Trial notes on a 94-residue minibinder against a HerA helicase domain

An aspartate close to the target's C-terminus was the most distinctive residue of this site: an acidic side chain lying just ahead of the chain's last strand, among several arginines. The target was the Helicase HerA central domain-containing protein from the TACK group of archaea, possibly one domain of a longer chain. Structures and outcomes alike were computed: every verdict here rests on predicted interface scores, no affinity was measured, and whether any of these designs binds is unknown.

Target sequence: MSVEIILNRYTLILGDVGTGKTLLTSKFIKELIRLGYDGDMYIIDLAPNIRNLGSRLSKYVYGFRNSIYRYSREIKAPRTEADSPEILREYIERNYHVSLEFFKDFLKSGRKILVVNDLSIFLHYGEVSELLNFIEYSDTFLGNSYYGVDIVDRFGLGIDEVEREKVLELARYMDNVIRL
Starting binder: EVTIYTLYYPPSMTLEERKEFRRSLREASSSSGSGSSSESEEEEEAAAALAAARRRLLEDSDATEPELFEFEFDEPMVFFQEYTISLPTLLSQL

A model of the two together, with the target as the first chain:
């Protein structure tokens, strides 16, 4: 599949843990860099740094060249790392605010290719309309999101349902939806 | 197995026209009861087609053929297609 399928389009990759979302995203990134698009790329990596819950893009991409690559060690996997409902709520709010700073910096960069790994981290608290407003500043959007059943909401707070509904809503506005 | 939904635009459609089409889908999806123009009807049909594609993505469907929707215009229209390939095949093409 040529990278031209994603250029000037909005693409969303969906899947459960371990289905290859980050790997597939990294393959597109490597091809974009090879073709010389790195100077116009802004890459936001929201993956938590925790074993078995997904991967950062840096696992697969050896150097980003002229791309802007952002990540934060402050991002937590709320359903897995939180010891209480109160801490889970704190994590989703903190994750959102960290994410929001990256999206705001994307706007200032003037770059037109936006890549986001693990969008569900933003969507636990952030709104789809908010995310779409950022995406619309790009000409090319490539994102992936958890969509599955393996991450359990141990406290019954309903974030699984909210996450699923928001991901479905986001998908309505994408030109390509790839389900793994 | 990897399921892919792809939205196709007419070749004459510019990047800005595609962005405007996507924005109009947002308005059509959030708005109800305001349809009064032919442009509004086209937007509602496009929103319905995308909703159907989303439903197929998320449901365990027995359908094996792509679902195609055409919106009658004087020129080729926006439409979508669903297809499947193996993940190793998809990765080998990149």
């Amino acid at each position: 599949m040529s990278v031209e399928i994603i250029l000037n389009r909005y693409t969303l990759i969906l899947g459960d843990v371990g289905t290859g979302k980050t790997l597939l995203t990294s393959k597109f990134i490597k091809e974009l860099i090879r073709l010389g698009y790195d100077g116009d790329m802004y890459i936001i990596d929201l993956a938590p740094n925790i074993r078995n819950l997904g991967s950062r893009l840096s696992k697969y991409v050896y150097g980003f060249r002229n791309s802007i690559y952002r990540y934060s060690r402050e991002i937590k996997a709320p359903r897995t790392e939180a010891d209480s409902p109160e801490i889970l709520r704190e994590y989703i709010e903190r994750n959102y605010h960290v994410s929001l700073e990256f999206f705001k910096d994307f706007l200032k960069s003037g770059r037109k290719i936006l890549v986001v790994n693990d969008l569900s981290i933003f969507l636990h608290y952030g709104e789809v309309s908010e995310l779409l407003n950022f995406i619309e500043y790009s000409d090319t959007f490539l994102g992936n999101s958890y969509y599955g059943v393996d991450i359990v909401d141990r406290f019954g707070l309903g974030i699984d349902e909210v996450e699923r509904e928001k991901v479905l809503e986001l998908a309505r506005y994408m030109d390509n939806v790839i389900r793994l | 197995e990897v399921t892919i939904y792809t939205l196709y635009y007419p070749p004459s459609m510019t990047l800005e026209e595609r962005k405007e089409f996507r924005r109009s889908l947002r308005e059509a999806s959030s708005s109800s009861g305001s349809g009064s123009s032919s442009e509004s009807e086209e937007e509602e049909e496009a929103a319905a087609a995308l909703a159907a594609a989303r439903r197929r993505l998320l449901e365990d469907s027995d359908a094996t053929e792509p679902e195609l929707f055409e919106f009658e215009f004087d020129e080729p229209m926006v439409f979508f297609q669903e297809y499947t390939i193996s993940l190793p095949t998809l990765l080998s093409q990149l």

That aspartate is D175. In the starting design, binder Y9 hydrogen-bonded to it, binder R22 formed a salt bridge with it, and binder L7 lay against it. From there the binder's first strand ran along the target's last strand, pairing backbone to backbone with D175, V177 and R179. The binder's first helix covered target N8, Y10, N133, E136 and Y173, its second helix sat over L168 and R172, and its C-terminal end rested on M1, L24, K27 and F28. The starting design was the first incumbent.

Trial 1 combined I4->Q + Y5->F + L7->Y + Y8->R, all on the binder's first strand. I4 rested on target I178, Y5 paired through its backbone with V177, L7 paired with D175 and also reached target R9 through its backbone, and Y8 sat loosely near R9. The set was predicted to destabilize the complex by a large margin, and the incumbent stayed. The model no longer placed the binder with confidence, so there were no new contacts to read. One likely contributor was I4->Q, which set a polar side chain against greasy I178, though the four mutations were not separated.

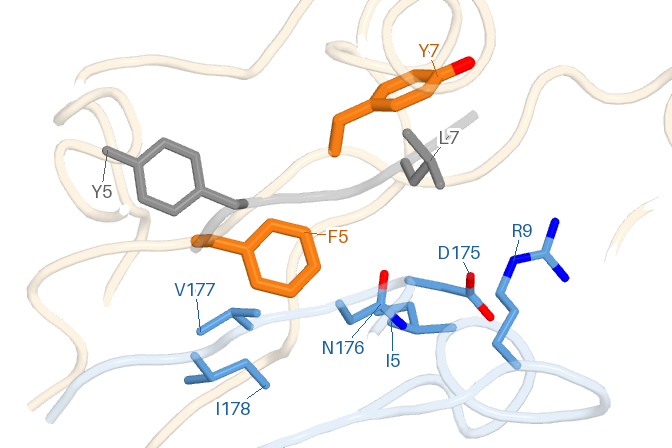
Binder mutations Y5->F and L7->Y, old side chains gray and new ones orange, with target residues I5, R9, D175, N176, V177 and I178 in blue. Here and below, any dashes link polar atoms that lie close in one sampled model; the text goes by what most predictions agree on, which may be fewer bonds.

Trial 2 tested V2->R + L58->V + L87->V. Binder V2 lay against target L180, L58 on the second helix against L168, and L87 on the third helix was only loosely near T19 and L180. The trio strongly underperformed in silico, and the incumbent was kept. Again no dependable binding position emerged. The charge that V2->R brought to hydrophobic L180 may have been part of the cause.

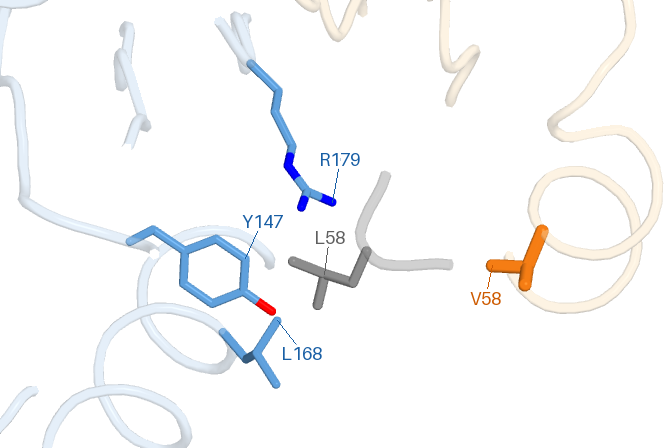
Binder mutation L58->V, laid onto the earlier design's pose, with target residues Y147, L168 and R179.

Trial 3 brought D60->A + S61->P + P76->H + L94->I. Binder residues D60, S61 and P76 had no steady contact with the target, while L94, at the C-terminus, covered K27 and F28. Together they were predicted to boost binding, and this design became the incumbent. I94 kept the same two neighbors. Elsewhere, binder R22 gained a hydrogen bond to the backbone of N8 and binder K19 lost one to the backbone of S138. These contacts do not explain the gain.

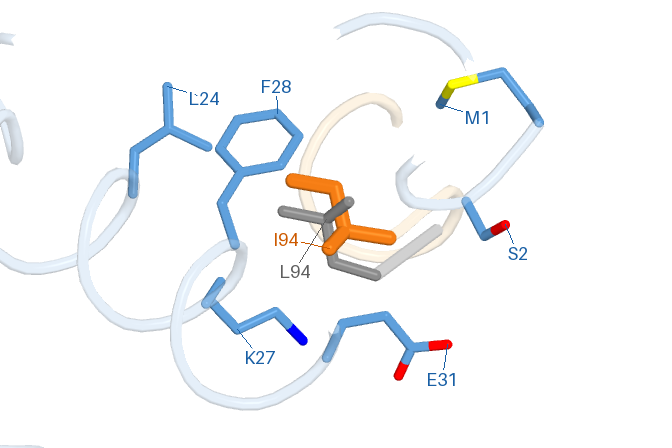
Binder mutation L94->I, with target residues M1, S2, L24, K27, F28 and E31.

Trial 4 paired E59->L + L90->Q. Binder E59, on the second helix, rested on target L168 but sat close to the like-charged E165; binder L90, on the third helix, lay against L24. A large predicted loss followed, and the incumbent held. The model gave no trustworthy placement for the pair. Putting polar glutamine where leucine had met L24 plausibly hurt, but E59->L was present too.

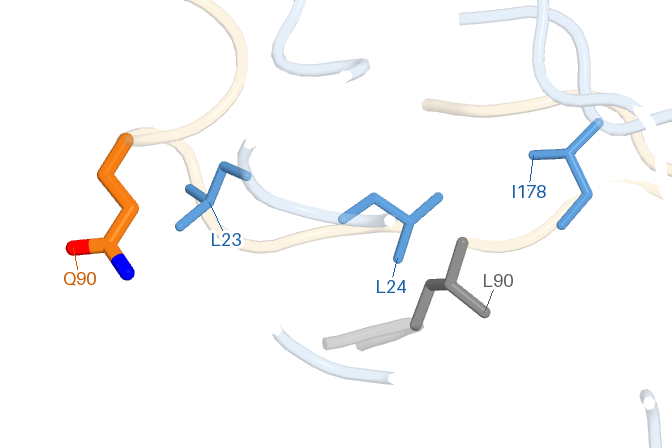
Binder mutation L90->Q, laid onto the earlier design's pose, with target residues L23, L24 and I178.

Trial 5 made T3->V + Y5->L + F69->L. Binder T3 paired through its backbone with target R179, Y5 did the same with V177 and also covered its side chain, and F69 touched nothing on the target. The trio outperformed the incumbent in silico and replaced it. Both backbone pairings survived, and L5 still covered V177. Binder L58 now also reached V177 and R179, while R22 lost its bond to the backbone of N8. More hydrophobic surface around V177 may have helped.

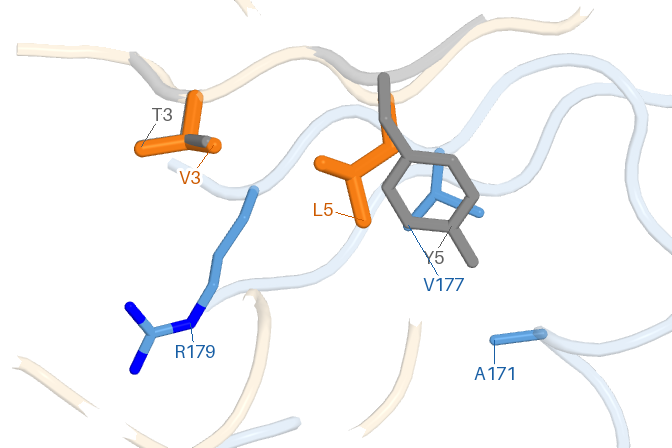
Binder mutations Y5->L and T3->V, with target residues A171, V177 and R179.

Trial 6 tried L7->F + E59->K + L90->F. Binder L7 held its place beside D175 with backbone bonds to D175 and R9, E59 rested on L168 near E165, and L90 lay against L24. The change was predicted to diminish binding, so the incumbent remained. F7 kept all of L7's contacts, and F90 touched I178 as well as L24. K59, however, left L168 and ended up only loosely near R179. That lost contact, with two positive charges now near each other, is a possible reason; the bulkier rings at 7 and 90 cannot be ruled out.

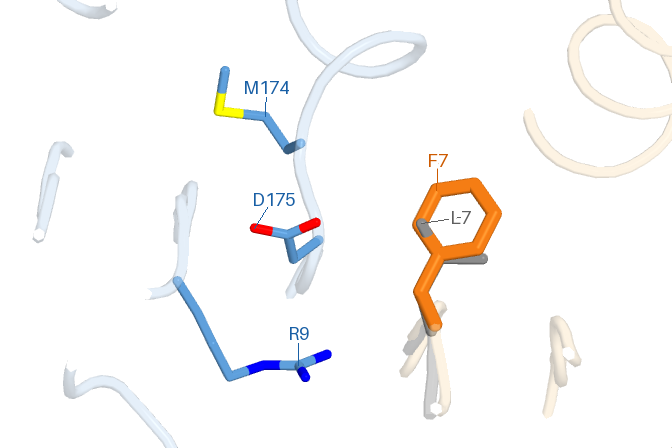
Binder mutation L7->F, with target residues R9, M174 and D175.

Trial 7 joined S29->G + R54->T + L58->V. Binder S29 hydrogen-bonded to target R172. R54 covered R172 and bonded to the backbone of A171, R172 and M174. L58 touched L14, L168, V177 and R179, with backbone hydrogen bonds to Y147 and R179. Predicted binding was essentially unchanged, and the incumbent stayed. G29 was only loosely near R172 and Y173, T54 kept contact with A171 and R172, and V58 kept L14, L168 and its bond to R179. Polar contacts were lost, but binder L57 gained V177 and P61 gained R179, which may have balanced the account.

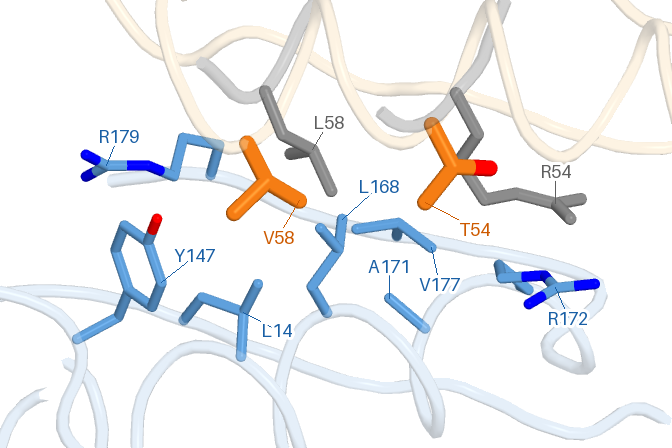
Binder mutations L58->V and R54->T, with target residues L14, Y147, L168, A171, R172, V177 and R179.

Trial 8 carried A51->L + V78->I. Binder A51, on the second helix, touched target R172; V78 had no steady target contact. The pair was predicted to stabilize the complex and became the incumbent. L51 covered Y173 as well as R172 and added a backbone hydrogen bond to R172. Binder R22 also regained its bond to the backbone of N8, though S29 lost its bond to R172. The likeliest reason is the larger hydrophobic side chain at 51 meeting the ring of Y173.

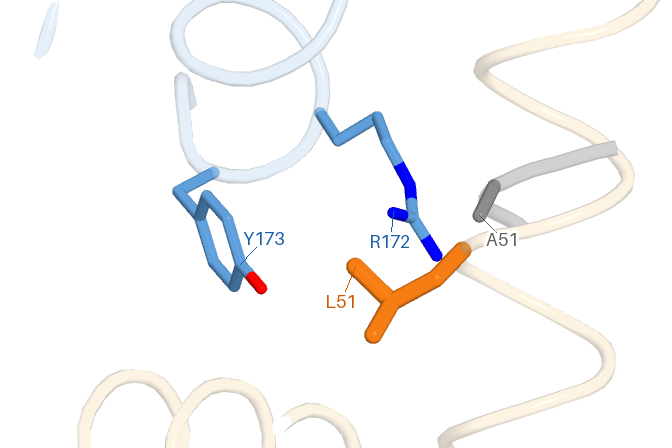
Binder mutation A51->L, with target residues R172 and Y173.

Trial 9 combined E1->M + Y9->R + R22->K. Binder E1 was loosely near R179 and L180. Y9 lay against D175 and hydrogen-bonded to it. R22 bridged D175, covered Y10 and bonded to the backbone of N8. The result was a large predicted loss, leaving the incumbent in place. The binder shifted on the target: the new arginine at 9 and methionine at 1 had no steady contact, and binder I4 came away from I178. K22 still held its salt bridge to D175 but lost N8. Losing the tyrosine's hold on D175 is a plausible cause.

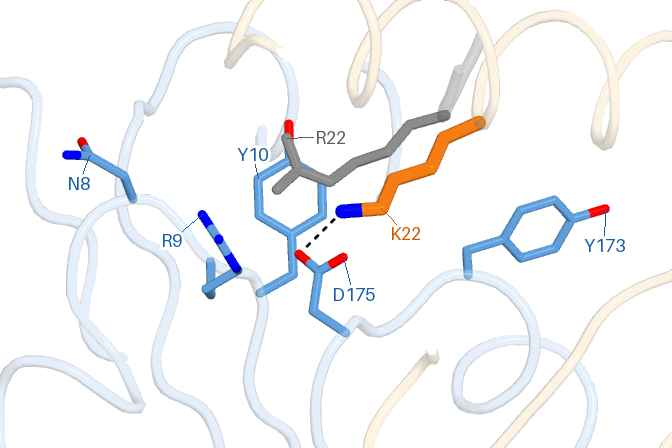
Binder mutation R22->K, with target residues N8, R9, Y10, Y173 and D175.

Trial 10 used R22->K again, now with I4->V + Q93->N. Binder I4 rested on I178, R22 had the contacts just described, and Q93 covered M1 and hydrogen-bonded to its backbone. In silico the design came out level with the incumbent, which was retained. V4 stayed on I178, K22 kept Y10 and the salt bridge to D175, and N93 still covered M1 but lost the hydrogen bond. Keeping a positive charge near D175 probably mattered more than which basic residue supplied it. The result also suggests that R22->K alone did not cause the large loss in trial 9.

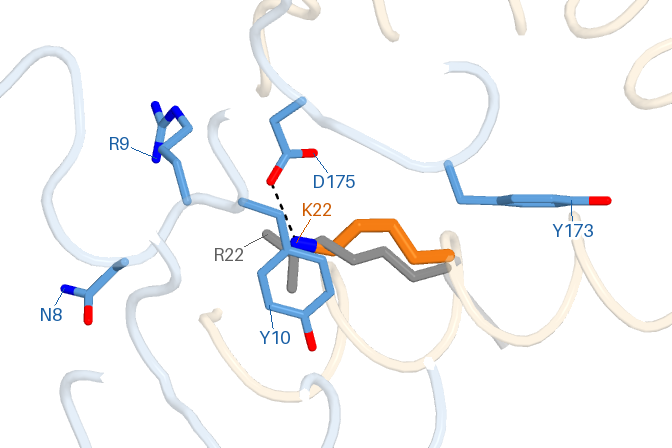
Binder mutation R22->K, with target residues N8, R9, Y10, Y173 and D175.

Trial 11 set L7->K + S29->A + L51->S. Binder L7 lay beside D175, S29 hydrogen-bonded to Y173, and L51 covered R172 and Y173. The trio was predicted to weaken binding, and the incumbent stood. K7 gained a salt bridge to D175 and a hydrogen bond to the backbone of M174, yet this did not rescue the design. A29 was only loosely near R172 and Y173, and S51 bonded to R172 but lost Y173. The smaller, polar side chain at 51 is a reasonable suspect, without being isolated.

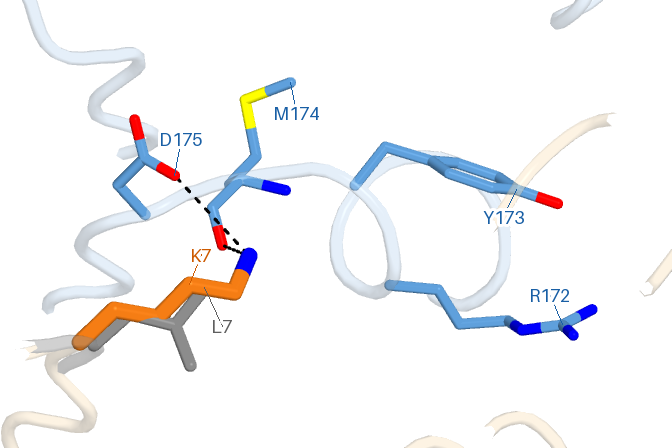
Binder mutation L7->K, with target residues R172, Y173, M174 and D175.

Trial 12 made R18->K + S29->G + L58->V. Binder R18 sat near the like-charged target R9, S29 hydrogen-bonded to Y173, and L58 covered A171 and V177 with a backbone bond to R179. This was a predicted gain, and the design became the incumbent. K18 stayed near R9, and G29 was only loosely near R172 and Y173. V58 kept its earlier contacts and added L168, while binder L5 again covered V177. Valine's snug hydrophobic contact may have contributed, but the three mutations were not separated.

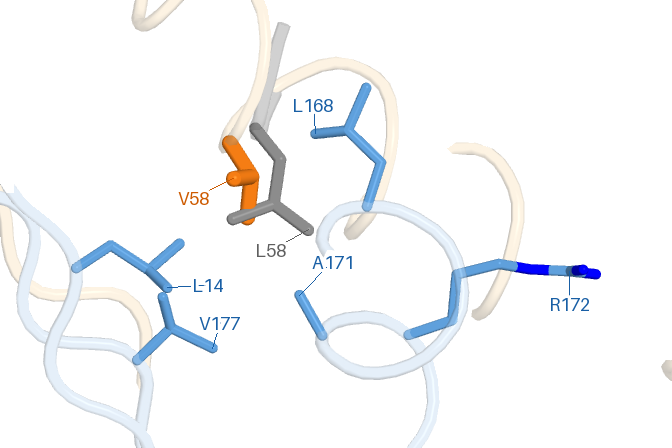
Binder mutation L58->V, with target residues L14, L168, A171, R172 and V177.

Trial 13 tested R54->T + I85->L. Binder R54 covered target R172 and hydrogen-bonded to the backbone of M174; I85 touched nothing on the target. There was no real predicted change, and the incumbent was kept. T54 still covered R172 but lost the bond to M174. Removing a positive charge from beside R172 may have offset that loss.

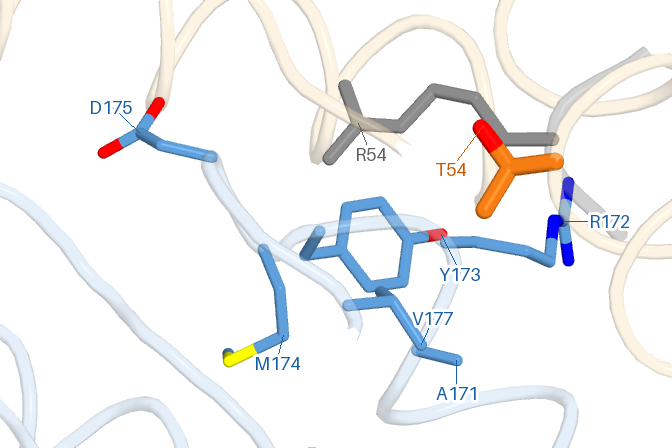
Binder mutation R54->T, with target residues A171, R172, Y173, M174, D175 and V177.

Trial 14 paired E59->L + L87->E. Binder E59 rested on L168 and bonded through its backbone to R179; L87 was loosely near T19 and L180. The pair underperformed the incumbent, which stayed. L59 kept L168 but lost the backbone bond, and E87 was near T19 only. Binder L91 also came away from L24. A charge replacing leucine beside hydrophobic L180 may have been unfavorable, though E59->L could equally be responsible.

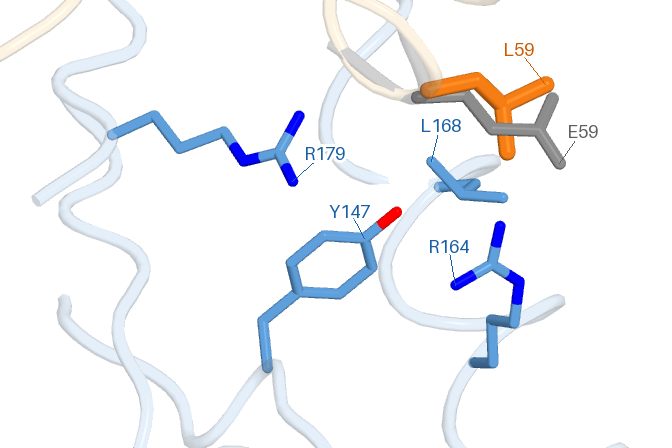
Binder mutation E59->L, with target residues Y147, R164, L168 and R179.

Trial 15 took L7->K + R22->N + G29->W + V58->T. Binder L7 lay beside D175, R22 bridged D175 and bonded to the backbone of N8, G29 was loosely near R172 and Y173, and V58 covered L168, A171 and V177. The set was predicted to destabilize the complex strongly, and the incumbent stood. K7 formed a salt bridge with D175 and W29 covered Y173, but N22 was left only loosely near Y10 and D175, and T58 lost V177. Neutral asparagine could not replace the arginine's salt bridge, a likely part of the loss.

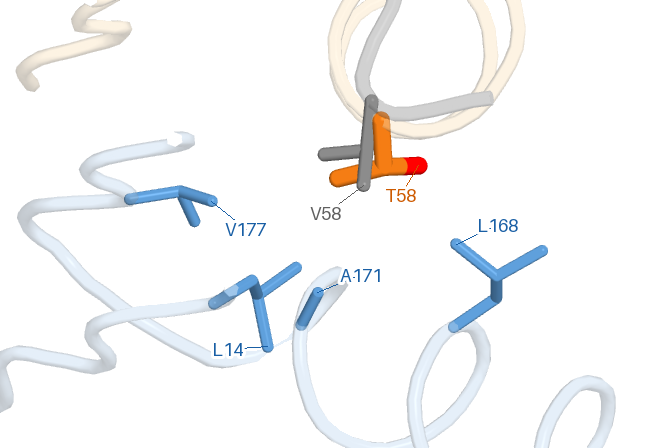
Binder mutation V58->T, with target residues L14, L168, A171 and V177.

The overall best was therefore the design from trial 12, with a large predicted gain over the starting binder and a confidently modelled interface.

Final binder: EVVILTLYYPPSMTLEEKKEFRRSLREAGSSSGSGSSSESEEEEEAAAALLAARRRLVEAPDATEPELLEFEFDEHMIFFQEYTISLPTLLSQI

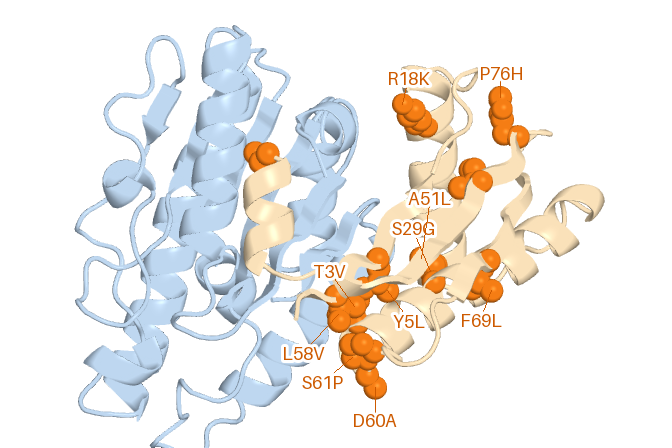
The whole final complex, target pale blue and binder pale orange, with the side chains that differ from the start as orange spheres.

The predictions favor a binder that treats this target as an exposed strand flanked by charge. Beside D175, they favor a basic residue at binder position 22, where lysine did about as well as arginine and asparagine appeared in a large loss, and a tyrosine at 9. Leucine is the safest choice at 7: tyrosine, phenylalanine and lysine all appeared only in losing sets, never alone. Along the strand, positions 2, 4 and 5 call for hydrophobic side chains against L180, I178 and V177, and isoleucine or valine served at 4.

On the second helix, leucine at 51 suits R172 and Y173, and leucine or valine at 58 suits the patch formed by L168, A171 and V177. Position 54 tolerated arginine or threonine. Glutamate is best left at 59, since leucine and lysine there came only with losses, always in company. Near the C-terminus, leucine at 90 fits L24, and isoleucine at 94 fits K27 and F28. What to avoid is polar or charged side chains facing the hydrophobic patches, and the loss of positive charge facing D175. Most of these lessons come from grouped mutations, so single changes would be the natural next check.